The target is the mercuric resistance operon regulatory protein from Pseudomonadota: MGNLTIGKLAKQASVGVETLRYYERRGLIEPQRRTDSGYRLYDDDARRRLQFIRRAQTLGFSLDEIAELLSLSNQPTASAADVKHLARAKIDDIEARIRDLERMKIALSELKEQCPGHTGTTAQCPILAALSQKGTSPGDGGAK

The starting design is a 77-residue minibinder: SLKELLDEIANSPAFQKFQAENQREYAYFREAFADEGGDEDEEEREARILANYQRMMREQNPFYEFYTAVGKLKAAR

The site has two main patches. In one, the target's Tyr22, flanked by Arg21, Arg25 and Arg26, meets the binder's second helix and part of its third. In the other, a helical stretch of the target from Asp93 to Met104 meets the binder's first and fourth helices and the start of its second. The target's Gln57 and Gly60 lie near the end of the binder's third helix.

All structures and binding outcomes here are computed, not measured. Each step edits the baseline, meaning the best design so far, and is judged against it.

## Step 1: Phe29→Asn

If I introduce Phe29→Asn, does binding go down?

Yes, predicted binding drops sharply. Phe29, in the binder's second helix, rests against the target's Tyr22, and with asparagine there the binder cannot be placed reliably. A small polar amide is probably a poor substitute for a ring against this aromatic neighbour. Phe29 stays.

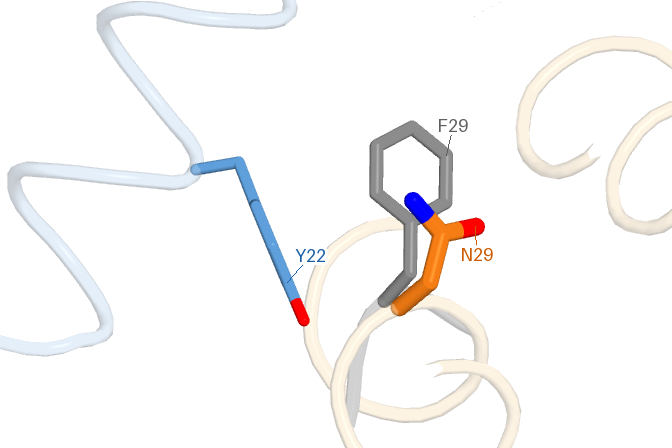
Phe29→Asn beside the target's Tyr22, with the old side chain in gray, the new one in orange and the target in blue. Dashes in these pictures mark polar contacts in a single prediction; the text follows the consensus of the predictions, so the two can differ.

## Step 2: Phe29→Val

Is the Phe29→Val variant a weaker or stronger partner for the target?

Weaker, the prediction says. Again there is no trustworthy arrangement of the complex from which to read new contacts. Valine is nonpolar but short and branched, which suggests that greasiness alone is not enough beside the target's Tyr22. The baseline is unchanged.

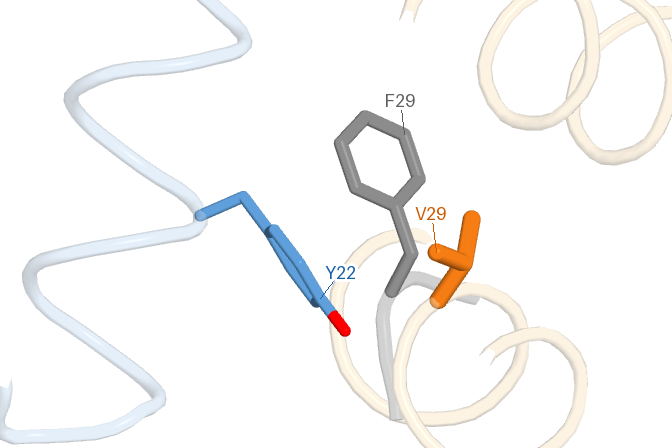
Phe29→Val, shown with the target's Tyr22.

## Step 3: Gln60→Thr

Gln60→Thr: keep or toss, binding-wise?

Keep; modelled binding improves. Gln60, in the binder's third helix, hydrogen-bonds to the target's Tyr23 and Gln57. Threonine gives up those bonds but still lies against Gln57, and the binder shifts. The shorter side chain may let the surfaces settle together in a way that outweighs the lost bonds. This variant becomes the baseline.

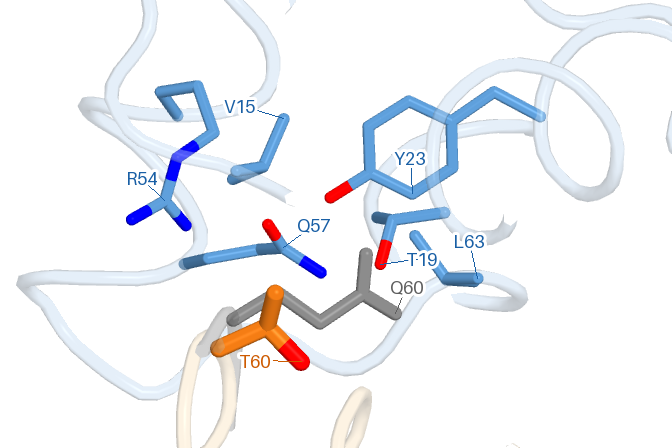
Gln60→Thr among the target's Thr19, Tyr23, Arg54 and Gln57.

## Step 4: Phe33→Asp

Does Phe33→Asp do anything to binding at all?

Yes, it is predicted to weaken it greatly. Phe33, on the binder's second helix, lies across the target's Arg21, Tyr22 and Arg25, whereas aspartate makes no lasting contact. The binder moves, and a new salt bridge from its Glu31 to the target's Arg25 does not make up the loss. An acid might seem suited to arginines, but their long side chains also offer packing surface, which the ring apparently uses. Phe33 stays.

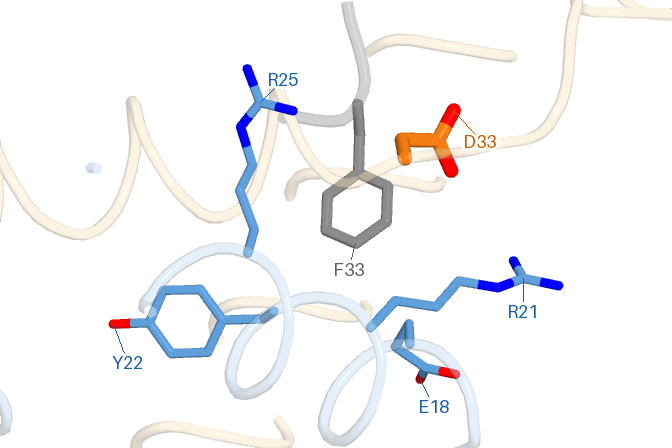
Phe33→Asp with the target's Glu18, Arg21, Tyr22 and Arg25.

## Step 5: Ala14→Thr

Is the Ala14→Thr variant expected to keep, gain or lose binding?

It is expected to keep it. Ala14, early in the binder's second helix, sits against the target's Ala96. Threonine only grazes that residue, the binder shifts, and its Phe66 leaves the target's Asp100. The interface seems to absorb the extra bulk without benefit, so the edit is not carried forward.

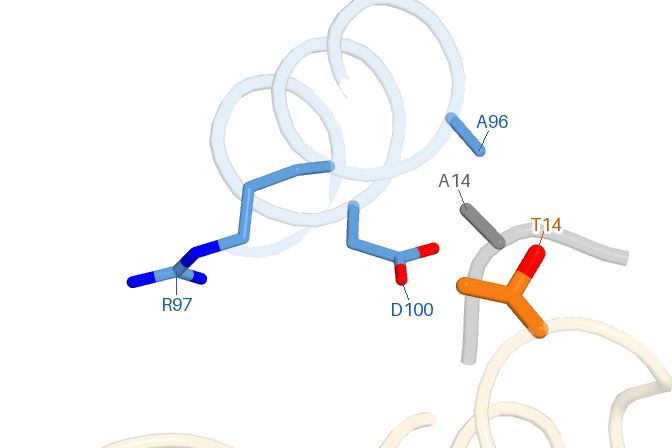
Ala14→Thr near the target's Ala96, Arg97 and Asp100.

## Step 6: Phe15→Tyr and Ala75→Ile

Is the binder worse than the baseline after Phe15→Tyr and Ala75→Ile?

No, its computed binding is about the same. In the binder's second helix, Phe15 just brushes the target's Asp100, and tyrosine holds no contact. Position 75, in the fourth helix, has no regular target partner before or after. The binder shifts, but both positions appear peripheral. Neither edit is retained.

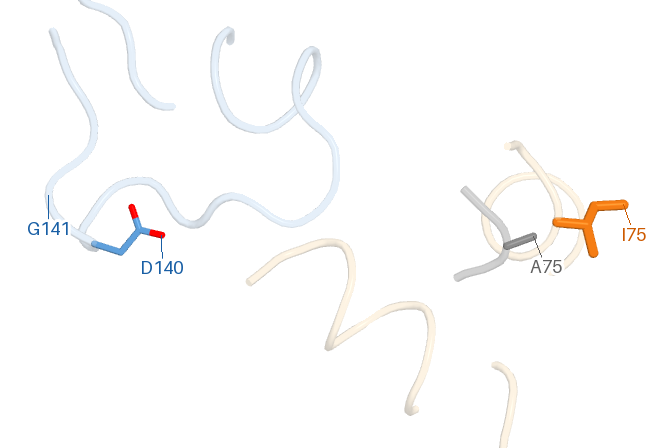
Ala75→Ile, shown with the target's Asp140 and Gly141.

## Step 7: Gln19→Met

So if I introduce Gln19→Met, does binding go down?

No, it holds steady in the prediction. Gln19, in the binder's second helix, touches Ala143 near the end of the target chain. Methionine loses that contact, and as the binder shifts, its Phe66 parts from the target's Leu101. Neither contact seems decisive, and the baseline stands.

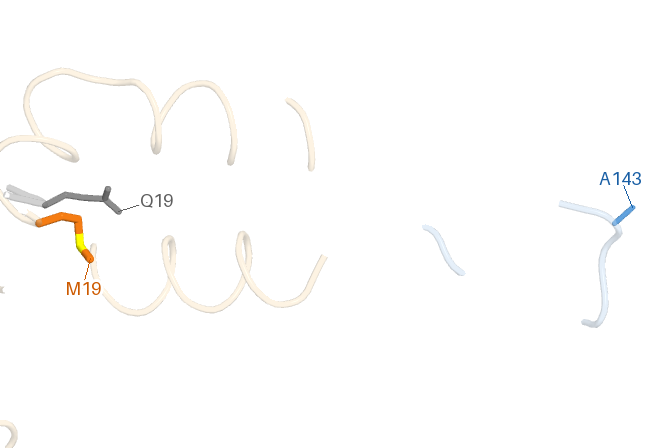
Gln19→Met with the target's Ala143.

## Step 8: Phe29→Val alongside Thr60

With Thr60 now in the binder, does Phe29→Val make a weaker or stronger partner?

Much weaker, as modelled. This time valine can be seen touching the target's Tyr22, but the binder is repositioned. Its Phe33 trades the target's Arg21 for Glu18, and its Glu21 gains a salt bridge to the target's Arg97. Merely reaching Tyr22 seems insufficient: the full ring may also set how the helix sits. Phe29 stays.

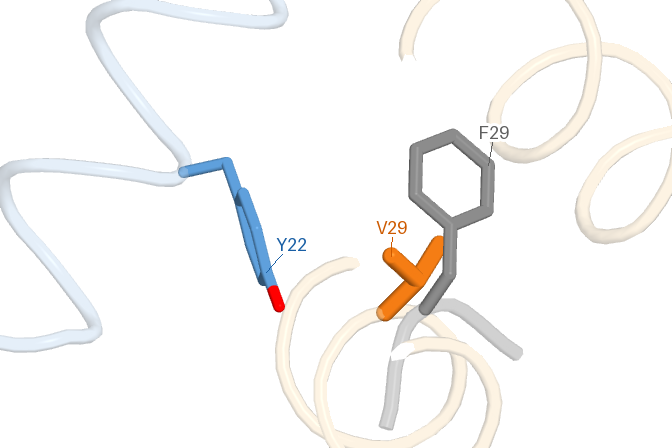
Phe29→Val next to the target's Tyr22.

## Step 9: Phe66→Leu

Phe66→Leu: keep or toss?

Either, since predicted binding is essentially unaffected. Phe66, in the binder's fourth helix, touches the target's Arg97, Asp100, Leu101 and Met104. Leucine keeps only Met104 in a shifted complex. A smaller nonpolar side chain apparently suffices, so having many neighbours need not make a ring essential. The baseline keeps Phe66.

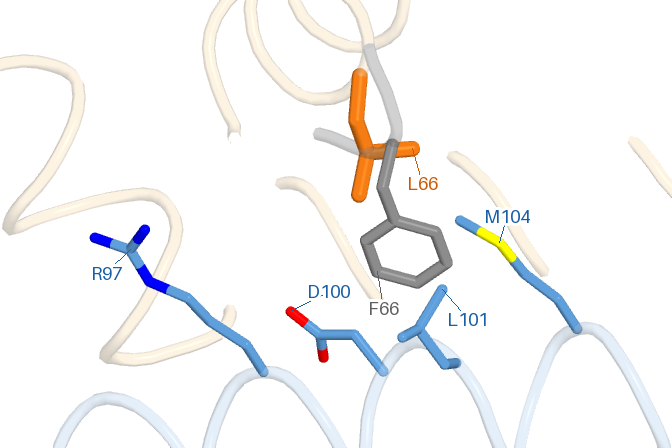
Phe66→Leu among the target's Arg97, Asp100, Leu101 and Met104.

## Step 10: Phe63→Ala

Does Phe63→Ala do anything to binding?

Yes, it strengthens the modelled binding. Both side chains, early in the binder's fourth helix, touch the target's Arg97. With alanine the binder resettles: its Lys17 is no longer close to the target's Lys90, and its Glu25 loses a backbone hydrogen bond to the target's Tyr22. Removing the ring may relieve crowding. Less repulsion between the lysines could help too, though they also separate in step 9 without a gain. Ala63 joins the baseline.

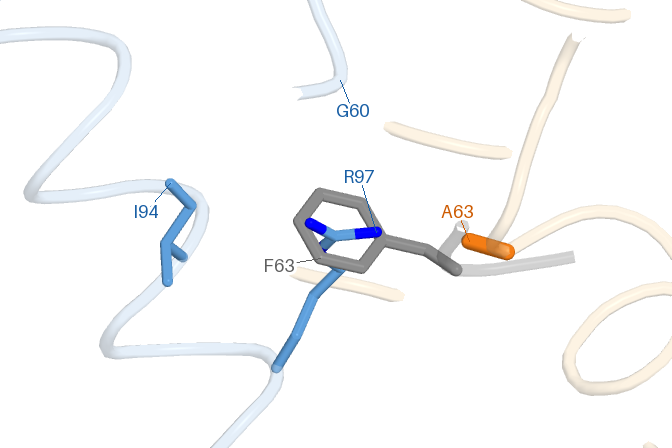
Phe63→Ala with the target's Gly60, Ile94 and Arg97.

## Step 11: Leu5→Ala and Arg77→Gln

Should I expect a variant with Leu5→Ala and Arg77→Gln to keep, gain or lose binding?

It is predicted to gain. Leu5, in the binder's first helix, lies against the target's Arg103, Met104 and Ala107, while alanine only skims Arg103 and Ala107. The binder's Leu2, Ile9 and Pro62 now reach the target's Met104, Arg103 and Gly60, respectively. The binder's last residue, 77, has no lasting contact in either form. A smaller residue 5 may make room for its neighbours, but neither edit is tested alone, so the credit cannot be divided. Both enter the baseline.

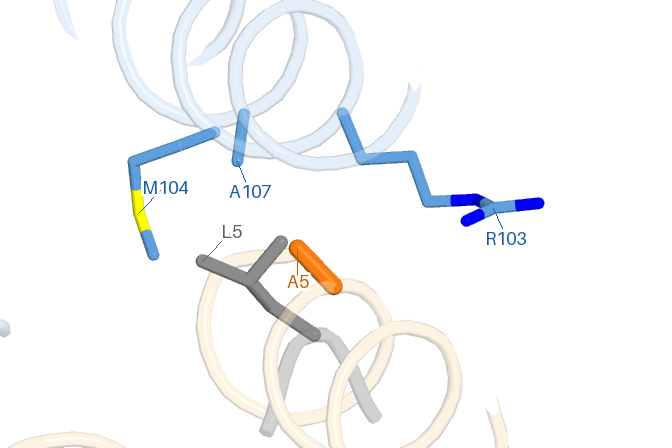
Leu5→Ala beside the target's Arg103, Met104 and Ala107.

## Step 12: Arg24→Lys

Does Arg24→Lys leave the binder worse than the baseline?

No, it is computed to bind about the same. From the binder's second helix, either residue forms a salt bridge with the target's Asp64, suggesting that either form of positive charge serves. Arg24 remains.

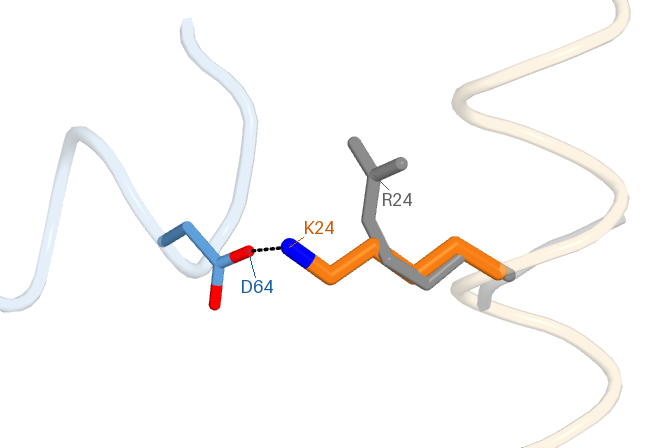
Arg24→Lys with the target's Asp64.

## Step 13: Arg24→Lys and Asp41→Gly

If I combine Arg24→Lys with Asp41→Gly, does binding go down?

No, predicted binding holds steady. Lysine again pairs with the target's Asp64. Position 41 lies in a binder loop and engages the target with neither residue. Given the previous step, the glycine appears neutral too. Neither edit is adopted.

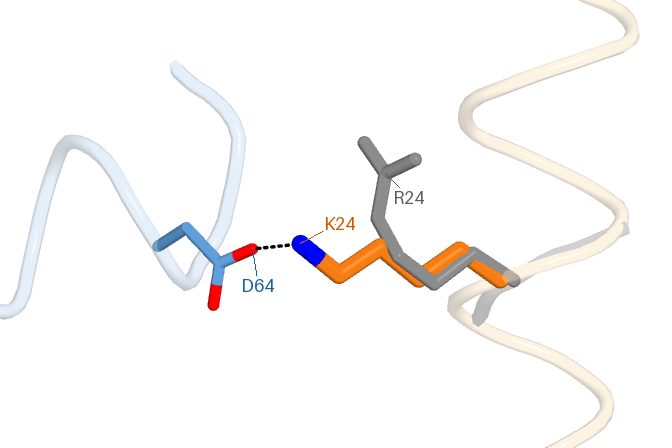
Arg24→Lys, one edit of this pair, beside the target's Asp64.

## Step 14: Ala32→Val

Is the Ala32→Val variant a weaker or stronger partner?

Neither, by the prediction. Ala32, in the binder's second helix, nestles against the target's Tyr22 and Arg25 and makes a backbone hydrogen bond to Arg25. Valine keeps the packing but loses the bond, and its added nonpolar surface may offset that loss. Ala32 stays.

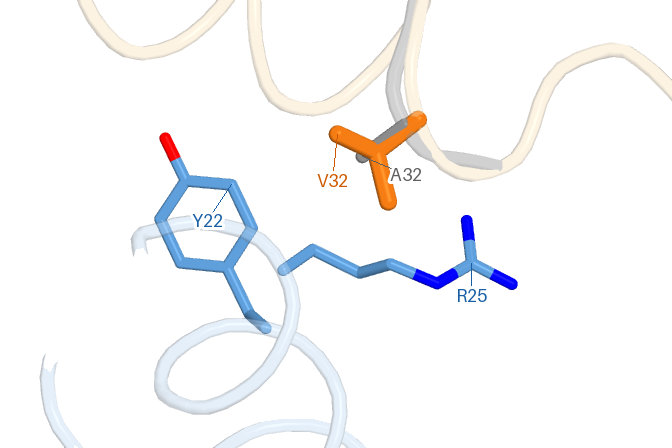
Ala32→Val near the target's Tyr22 and Arg25.

## Step 15: Ile9→Tyr

Ile9→Tyr: keep or toss, as far as binding goes?

Toss; computed binding worsens greatly. Ile9, in the binder's first helix, fits against the target's Asp100 and Arg103, whereas tyrosine meets Asp100 and Met104. The binder's Leu2 moves from the target's Met104 to Leu111, its Ser12 loses a hydrogen bond to the target's Asp100, and its Ala14 leaves the target's Ala96. Despite some new contacts farther away, the large ring probably disrupts a closely fitted patch.

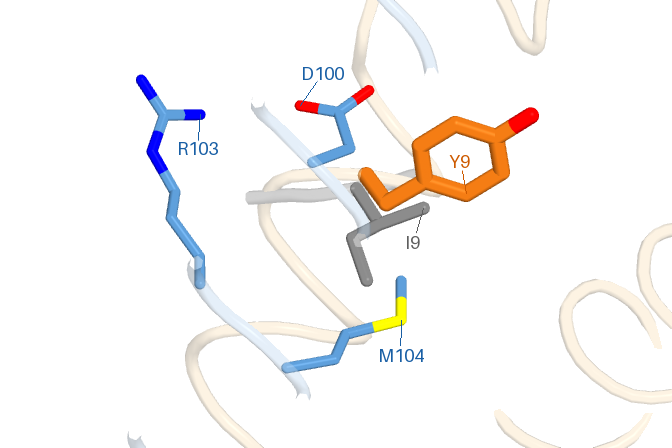
Ile9→Tyr with the target's Asp100, Arg103 and Met104.

## Step 16: Tyr67→Ile

Does Tyr67→Ile change binding at all?

Yes, it weakens predicted binding. Tyr67, in the binder's fourth helix, rests on the target's Arg97 and Asp100 and hydrogen-bonds to Asp100. Isoleucine keeps none of this, and the binder's Leu2 and Ala14 also lose contacts with that target helix. Tyrosine's reach and hydroxyl may both matter, though this edit cannot separate them. Tyr67 stays.

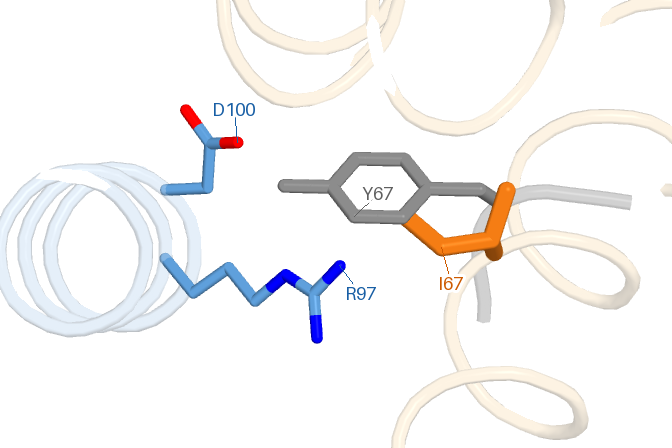
Tyr67→Ile beside the target's Arg97 and Asp100.

## Step 17: Glu8→Asp

Is the Glu8→Asp variant likely to keep, gain or lose binding?

It is predicted to keep it. Glu8, in the binder's first helix, lies along the target's Arg103 and forms a salt bridge with it. The shorter aspartate still touches but no longer bridges. That pairing may be worth little, as is common where water competes for the charges. The baseline retains Glu8.

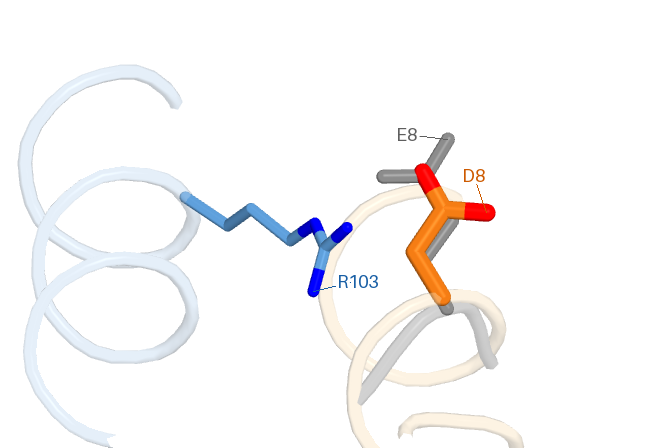
Glu8→Asp with the target's Arg103.

## Step 18: Pro62→Asp

Is the binder worse than the baseline after Pro62→Asp?

No, modelled binding is about the same. Pro62, in the loop before the binder's fourth helix, sits against the target's Gly60. Aspartate only grazes the target's Thr58, while the binder's Glu25 regains contact with the target's Leu63. The loop position seems tolerant, and the edit is not carried forward.

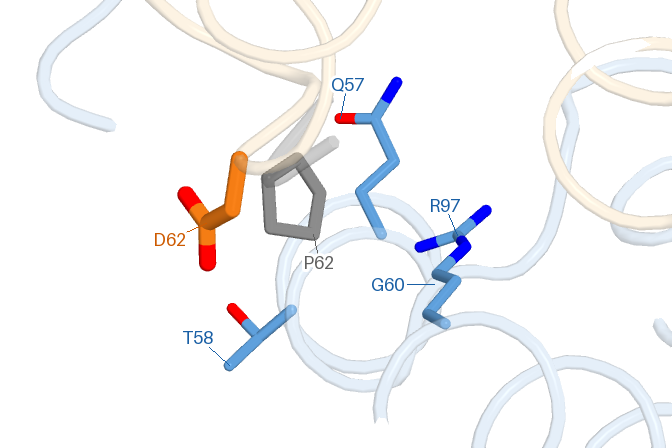
Pro62→Asp near the target's Gln57, Thr58, Gly60 and Arg97.

## What does this target want?

The best design is the baseline from step 11, carrying Leu5→Ala, Gln60→Thr, Phe63→Ala and Arg77→Gln. It is predicted to bind far better than the start, with a confidently modelled interface.

Its sequence is: SLKEALDEIANSPAFQKFQAENQREYAYFREAFADEGGDEDEEEREARILANYQRMMRETNPAYEFYTAVGKLKAAQ

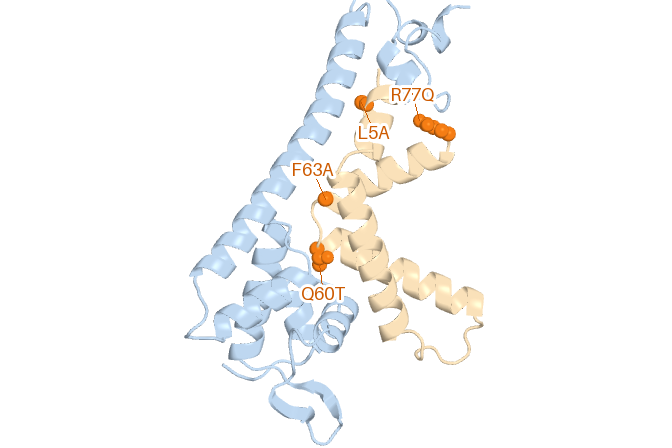
The whole final complex, with the target in pale blue, the binder in pale orange and side chains that differ from the start as orange spheres.

Around the target's Tyr22 and neighbouring arginines, the predictions favor phenylalanine at binder positions 29 and 33. The binder's Glu25 and Glu36 add salt bridges there, though neither is tested. Around the target's Asp100, the predictions favor isoleucine at binder position 9 and a hydrogen-bonding tyrosine at 67. They prefer smaller residues elsewhere in the binder: threonine at 60, alanine at 63 and, at least together with Gln77, alanine at 5.

Binder position 24 accepts arginine or lysine opposite the target's Asp64, and binder positions 8, 14, 32, 62 and 66 tolerate the replacements tried. What the predictions advise against is trading the ring at 29, 33 or 67 for a shorter side chain, even an acid facing arginines at 33, and putting a bulky ring at 9.